Engineer: The surface this nanobody covers on L-rhamnose mutarotase from Eubacteriales spans a helix, neighbouring strands and a loop near the C-terminus.

The target sequence is: MIRIGRTARLKPDGLEGYQRLHTAVWPQIKEVLKKAGIRNYSIFCADGLLFSYYEVEERNLGQIEKMWAENQICAEWEAEADRFREPWNPQTSQDIWKDMEPVFYLE

The starting nanobody is: EVQLVESGGGLVQPGGSLRLSCAASGRTDDIYLMGWFRQAPGQEREFVALIKWDSGRTDYSDSAKGRFTISRDNAKNTVYLQMNSLKPEDTGVYFCAAVLRRRLTKVYWGQGTQVTVSS

Structure prediction before any mutation:
């Protein structure tokens, strides 16, 4: 099981819309995440920053990468979320999420 | 950034053996795990085996367990897959995969090597 932490930037007025979007996450998105073996998916916000956490089995990494790259429902969901998020370095990349390094873990 | 080069594929009769190799180059100091996936024509790529780079811990698909062995040579940045008791259903393109510690969400793939099991 890998524990994945990522962080992203909200647009200046993006918090309310982002929260609203997540009050009714599309059932198809929930099913895709569940089928991919993503567990304990959580998103937190502070000071205009998003922090996401999830757990995934290593054997599923190829399947998850393909899901994010090719699944049409995932692409449509990400497009809706991108209305409220902005890239970290728009001059060099359109990447929304930045991977975080793990620092501490206790079972 | 890592680059992966597979070798060792080929044509073999049922019950035969093959040894696949995958050499990594580039940011090899950051490797978290390496592994093998396979894909038959018209099918999705499926997990075969993986090895955690530092600990050497392994995981296998049900179809590989007992027949295939994954191993590593850290000095050569190379992962191996020993495939024994091969069956026609093992036919496909075998892809080497690597994941780096600093970007766990990206999988680096090799170009693949063909394994064909037929009489």
């Amino acid at each position: 099981m890998i524990r994945i932490g990522r962080t992203a930037r909200l647009k200046p007025d993006g918090l309310e819309g982002y929260q609203r979007l997540h009050t009714a996450v599309w059932p198809q998105i929930k099913e895709v995440l569940k089928k991919a073996g993503i567990r304990n998916y959580s998103i937190f916000c502070a000071d205009g920053l998003l922090f996401s956490y999830y757990e995934v089995e290593e054997r599923n990494l190829g399947q998850i990468e393909k899901m994010w790259a090719e699944n049409q429902i995932c692409a449509e969901w990400e497009a809706e979320a991108d209305r409220f998020r902005e890239p970290w370095n728009p001059q060099t990349s359109q990447d929304i999420w930045k991977d975080m390094e793990p620092v501490f873990y206790l079972e | 950034e890592v680059q992966l080069v597979e070798s060792g594929g080929g044509l073999v009769q049922p019950g035969g053996s093959l040894r696949l190799s995958c050499a990594a180059s580039g940011r090899t100091d950051d490797i978290y795990l390496m592994g093998w996936f396979r894909q038959a024509p018209g099918q999705e790529r499926e997990f075969v085996a993986l090895i955690k780079w530092d600990s050497g811990r392994t995981d296998y698909s049900d179809s590989a367990k007992g027949r295939f062995t994954i191993s590593r040579d850290n000095a050569k940045n190379t992962v191996y897959l020993q495939m024994n008791s091969l069956k026609p259903e093992d036919t496909g393109v075998y892809f080497c995969a690597a994941v780096l510690r600093r970007r766990l969400t990206k999988v680096y793939w090799g170009q693949g090597t063909q394994v064909t099991v037929s009489s």

What sits where?

Analyst: Every structure and outcome here is predicted, and none is measured. Numbering is sequential along each chain, not an antibody scheme.

On the target helix, Glu58 meets binder Leu33 in CDR1 and Leu50 and Lys52 in CDR2. Target Arg59 meets binder Phe47, Leu50, Asp59 and Tyr60. In CDR3, binder Arg102 pairs with target Glu101, while binder Leu104 and Thr105 lie against target Ile2, Ile4 and Asp99.

Engineer: Does changing the nanobody by Asp59Gln, Thr105Tyr and Val107Arg compromise binding?

Analyst: Yes, the predicted loss is large. The original residues supply a salt bridge to target Arg59, a hydrogen bond to Asp99 and packing against Leu61 and Glu65. The mutant has no reliable placement, so lost charge pairing and crowding are only possible causes.

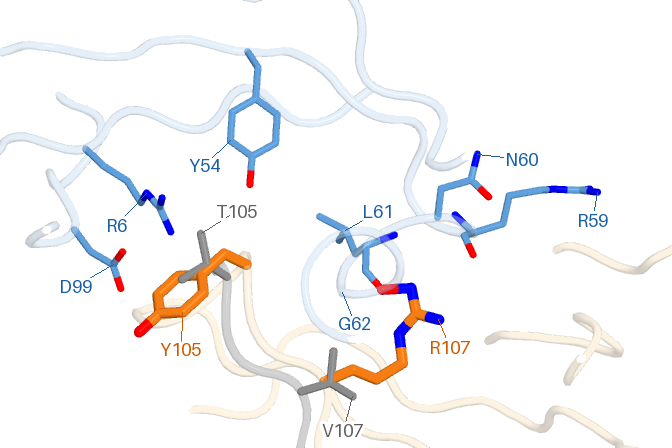
Thr105Tyr and Val107Arg, with old side chains gray and new ones orange, near target Arg6, Tyr54, Leu61 and Asp99 in blue. These views use one predicted model apiece and draw its polar contacts as dashes; only those that persist from model to model count as bonds in the text.

Engineer: Is Leu33Tyr with Arg102Lys and Arg103His a gain or a loss?

Analyst: A predicted loss. Tyr33 adds contact with target Ile2, but binder positions 52 and 102 lose their salt bridges to target Glu58 and Glu101. That may outweigh the added packing, though no substitution is isolated.

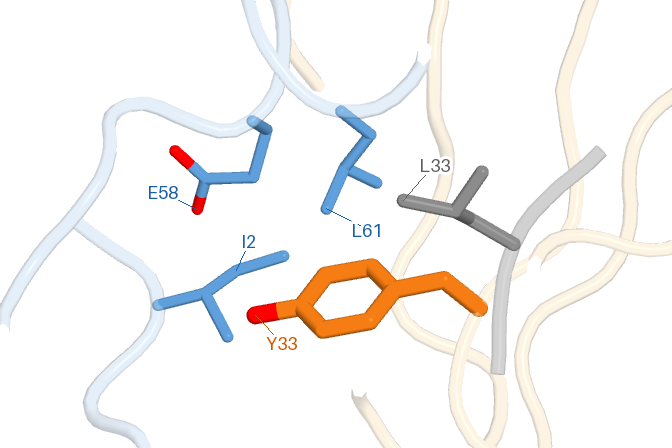
Leu33Tyr beside target Ile2, Glu58 and Leu61.

Engineer: Can I order Leu50Val, Leu104Phe and Thr105Glu together without losing binding?

Analyst: No, binding is expected to drop sharply, and no dependable pose emerges. Glu105 would bring negative charge to target Asp99, where threonine makes a hydrogen bond. Reshaping both leucines could also disturb packing.

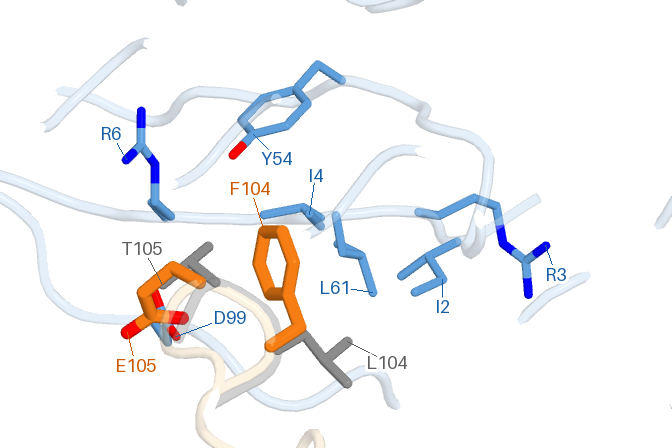
Leu104Phe and Thr105Glu laid onto the earlier design's pose, near target Ile2, Ile4 and Asp99.

Engineer: Does Leu50Ile alone compromise binding relative to the running best?

Analyst: No, it is predicted to roughly match the starting design, which stays. Isoleucine keeps contact with target Glu58 but loses Arg59, while binder Leu104 picks up target Pro102. A similarly sized, branched hydrophobic residue seems tolerated.

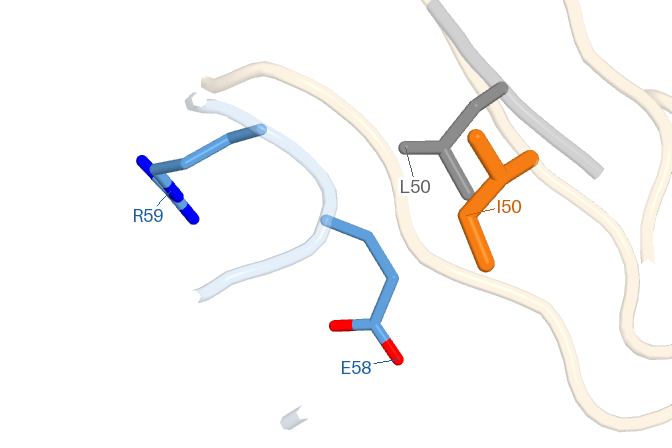
Leu50Ile beside target Glu58 and Arg59.

Engineer: In your view, is Leu33Phe with Arg102Lys and Thr105Ser a gain or a loss?

Analyst: A predicted gain, and all three carry forward into the running best. Phe33 reaches target Leu61 as well as Glu58. Ser105 keeps the hydrogen bond to target Asp99 and adds a backbone one. Lys102 still touches target Glu101, here without the salt bridge. The ring may cover the helix better and serine may let CDR3 settle closer, but the credit cannot be divided.

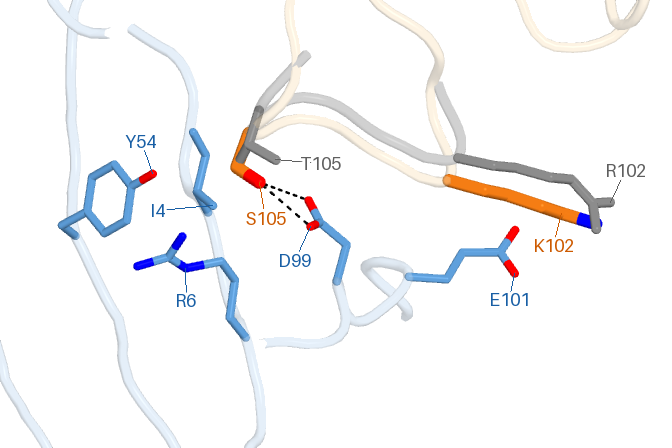
Thr105Ser and Arg102Lys near target Ile4, Asp99 and Glu101.

Engineer: Can I order Lys52Arg without worrying about binding?

Analyst: Yes, predicted binding holds steady, though the running best keeps lysine. Arginine gives up packing against target Glu58 but preserves the salt bridge, suggesting that charge matters more here.

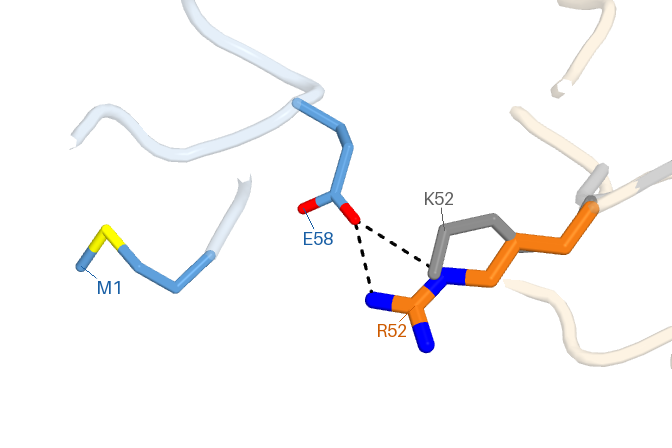
Lys52Arg beside target Met1 and Glu58.

Engineer: Does combining Phe33Ile, Lys52Asp and Arg101Val compromise binding?

Analyst: Yes, modelled binding is weaker. Ile33 no longer reaches target Leu61, and Asp52 loses the pairing with target Glu58, which probably repels it. Val101 packs against target Pro102, and binder Glu44 and Arg57 gain salt bridges to target Lys66 and Glu58, apparently without making up the difference.

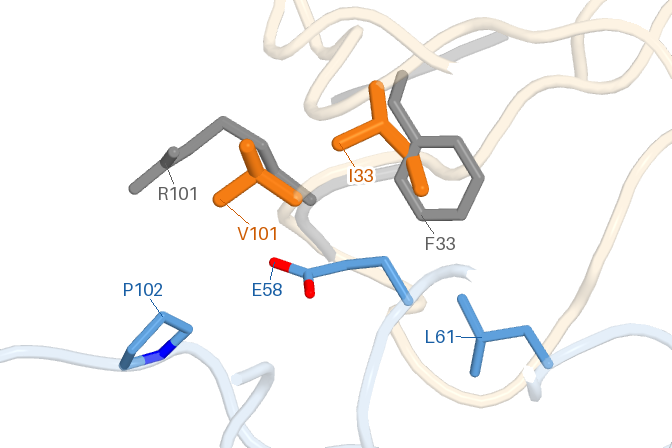
Phe33Ile and Arg101Val with target Glu58, Leu61 and Pro102.

Engineer: Would you call Leu50Asp with Asp59Tyr and Leu104Phe a gain or a loss?

Analyst: A large predicted loss, with no trustworthy pose. Plausibly, Asp50 puts an acid against target Glu58 while Tyr59 removes the charge partner of target Arg59. Phe104's share is unclear.

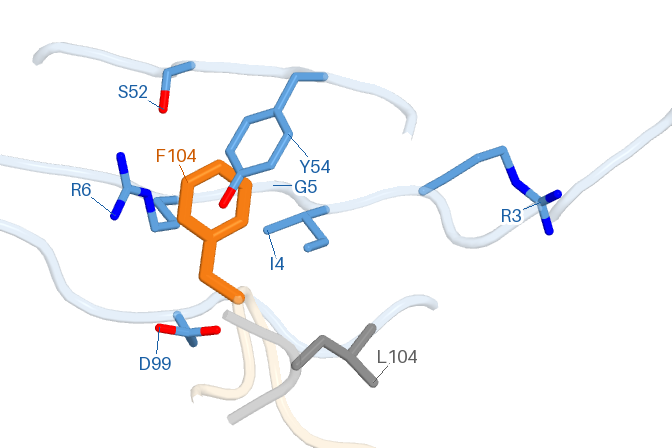
Leu104Phe laid onto the earlier design's pose, near target Arg3, Ile4, Tyr54 and Asp99.

Engineer: Can I order Leu50Met and expect to keep binding?

Analyst: No, predicted binding drops. Methionine loses target Arg59, and binder Lys52 stops packing against target Glu58. Each loss is tolerated in an earlier mutant, so the contacts do not fully explain this.

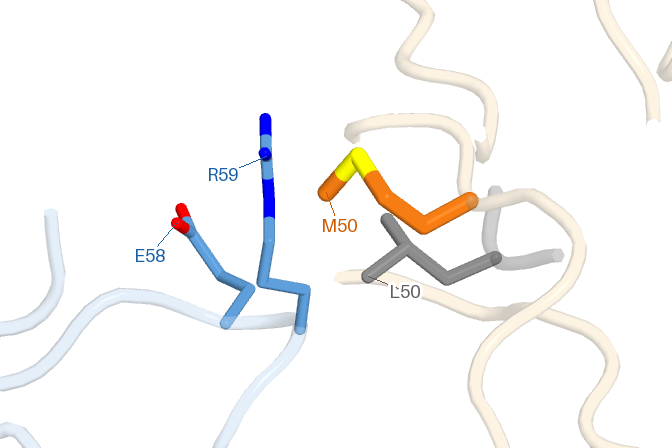
Leu50Met beside target Glu58 and Arg59.

Engineer: Do Phe33Val, Lys102Glu and Ser105Gly together compromise binding?

Analyst: Yes, severely in the prediction, which leaves the placement uncertain. Valine probably falls short of target Leu61, glutamate would face a like charge in target Glu101, and glycine has no hydroxyl to offer target Asp99.

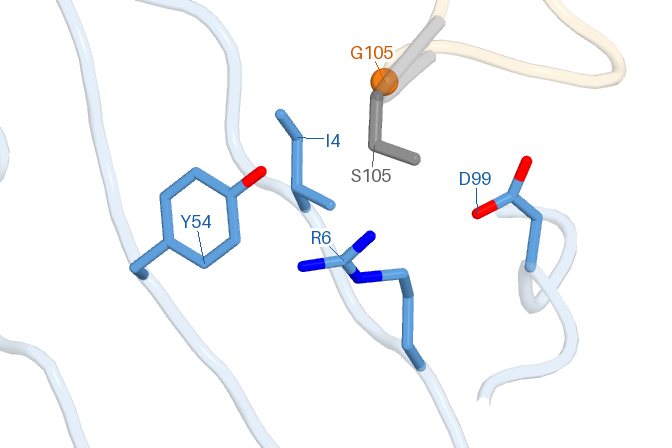
Ser105Gly near target Ile4, Arg6, Tyr54 and Asp99.

Engineer: Is Leu50Thr with Lys52Glu and Ser105Gly a gain or a loss?

Analyst: A heavy computed loss, again without a reliable pose. Target Glu58 would trade its positive partner for an acid and its leucine neighbour for a smaller, polar residue. Glycine may also loosen CDR3.

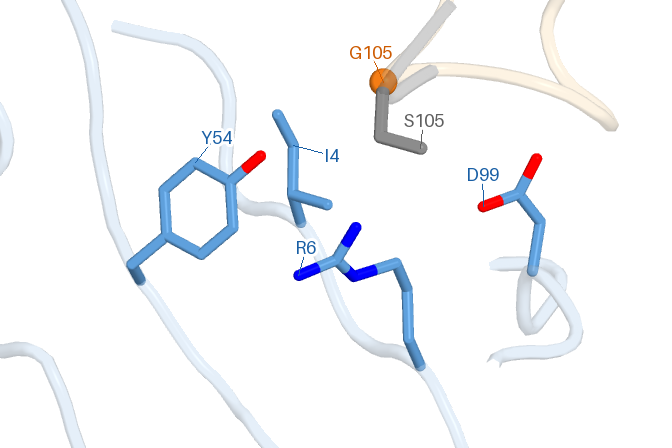
Ser105Gly with target Ile4, Arg6, Tyr54 and Asp99 around it.

Engineer: Can I order Leu104Arg without losing binding?

Analyst: Yes, binding is predicted to improve, and this becomes the running best. Arginine keeps leucine's packing against target Ile2, Ile4 and Pro102 and the backbone hydrogen bond to Asp99, then adds a hydrogen bond to the backbone of target Arg3. Its long stem seems to stand in for leucine while its tip bonds, despite Arg3's nearby positive charge. Elsewhere, binder Glu44 gains packing against target Lys66, and binder Ser105 loses target Ile4.

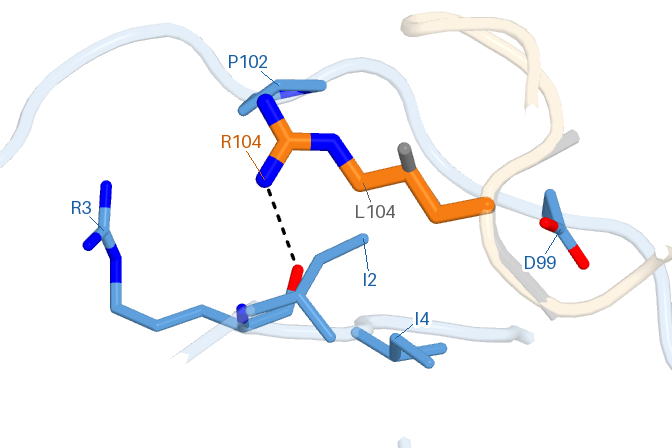
Leu104Arg among target Ile2, Arg3, Ile4, Asp99 and Pro102.

Engineer: Does Arg57Ser compromise binding?

Analyst: No, the prediction is about level, and the running best keeps Arg57. Neither residue at this CDR2 position holds a steady target contact, which probably explains the tolerance.

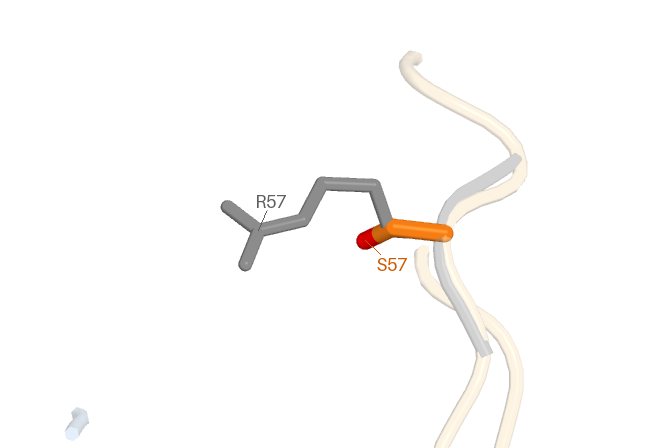
Arg57Ser, with no target residue close enough to be drawn.

Engineer: Do Phe33Asp, Leu50Lys and Ser105Asn add up to a gain or a loss?

Analyst: A large predicted loss, with no convincing placement. Two hydrophobic residues covering the target helix become charged, and burying charge is costly. Asparagine may also fit poorly against target Asp99.

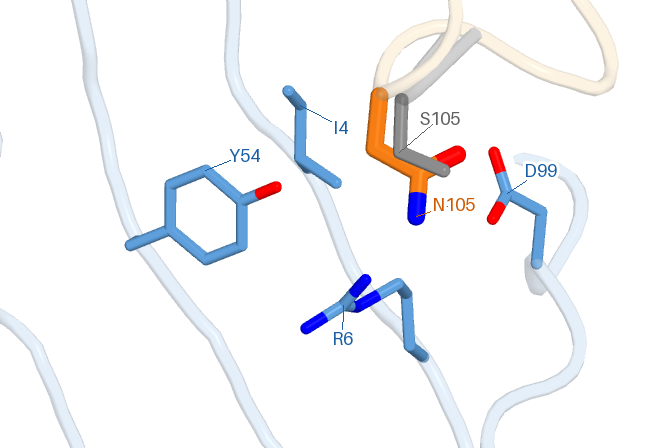
Ser105Asn laid onto the earlier design's pose, near target Ile4, Arg6, Tyr54 and Asp99.

Engineer: Can I order Phe33Leu with Lys52Arg and Arg104Leu without worrying about binding?

Analyst: No, binding is expected to fall. Leu33 loses target Leu61, and Leu104 loses the hydrogen bond to target Arg3. Arg52 keeps its salt bridge and is neutral alone, so the two reversions are the likelier cause.

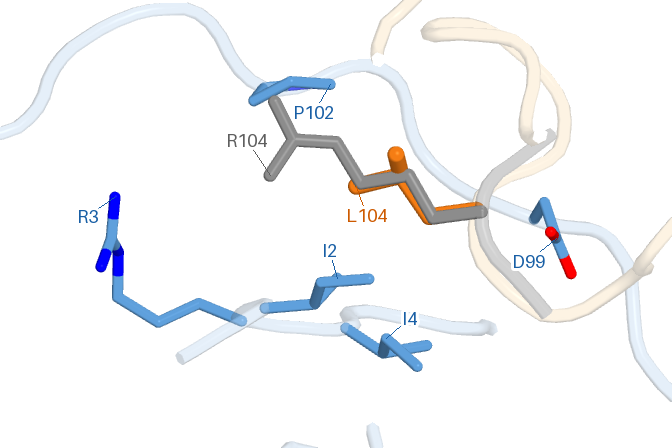
Arg104Leu among target Ile2, Arg3, Ile4, Asp99 and Pro102.

Engineer: Does Phe33Leu with Arg103Lys and Ser105Tyr compromise binding?

Analyst: Yes, predicted binding is far weaker. Tyr105 lies against target Ile4, Arg6 and Asp99 but loses both hydrogen bonds to Asp99. Binder Arg104 loses its bond to target Arg3 and its packing against Ile4, suggesting that the ring displaces the loop. Leu33 also gives up target Leu61, while Lys103 still touches target Asp99.

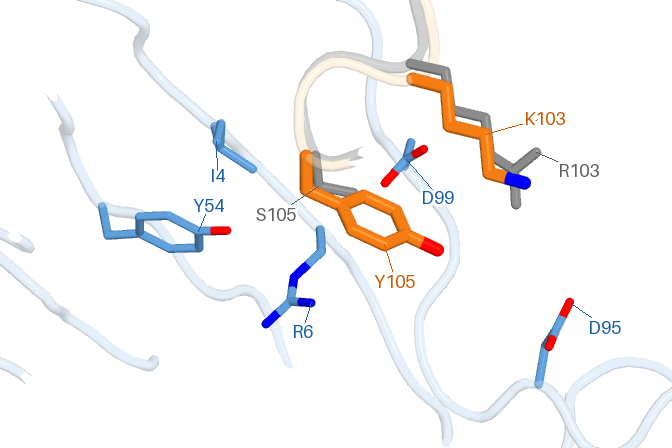
Ser105Tyr and Arg103Lys near target Ile4, Arg6, Asp95 and Asp99.

Engineer: Is Ser55Asp a gain or a loss?

Analyst: Seemingly neither; the prediction is a wash, and Ser55 stays. Neither side chain steadily touches the target from this part of CDR2, so the added charge probably has little to act on.

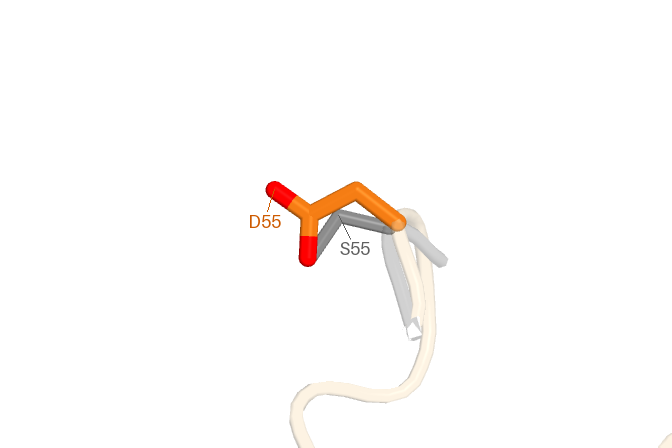
Ser55Asp, with no target residue close enough to be drawn.

Engineer: Which design comes out best overall?

Analyst: The one carrying Leu33Phe, Arg102Lys, Leu104Arg and Thr105Ser. It is predicted to bind better than the start, with moderate confidence in its interface.

Its sequence is: EVQLVESGGGLVQPGGSLRLSCAASGRTDDIYFMGWFRQAPGQEREFVALIKWDSGRTDYSDSAKGRFTISRDNAKNTVYLQMNSLKPEDTGVYFCAAVLRKRRSKVYWGQGTQVTVSS

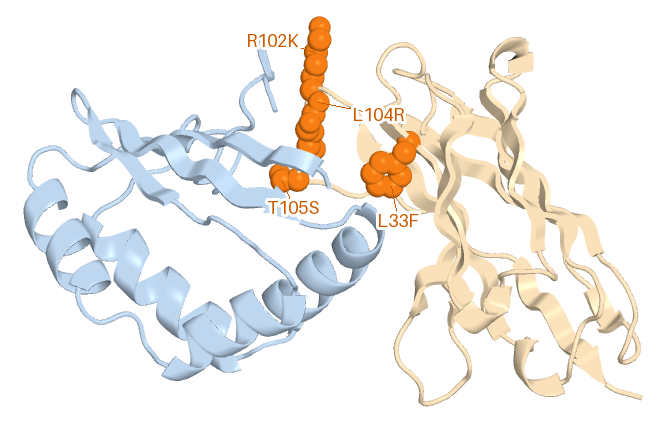
The whole final complex, target pale blue and binder pale orange, with side chains that differ from the start as orange spheres.

Engineer: What does this target want from a binder?

Analyst: Along the target helix, the predictions favor hydrophobic cover edged with complementary charge. That means phenylalanine at binder position 33 reaching target Leu61, leucine or isoleucine at 50, and lysine or arginine at 52 for target Glu58. The best design also keeps binder Asp59 paired with target Arg59, and binder Val107 against target Leu61 and Glu65.

In CDR3, they favor a positive residue at 102 for target Glu101, arginine at 104 to cover target Ile2 and Ile4 and bond to Arg3's backbone, and a small hydroxyl side chain at 105 for target Asp99. Only Arg104's gain is isolated. Binder positions 55 and 57 tolerate the substitutions tried.

The predictions disfavor methionine at 50. Judging from combined substitutions, they also disfavor acids facing target Glu58, Asp99 or Glu101, small or charged residues at 33 and 50, and bulk or glycine at 105.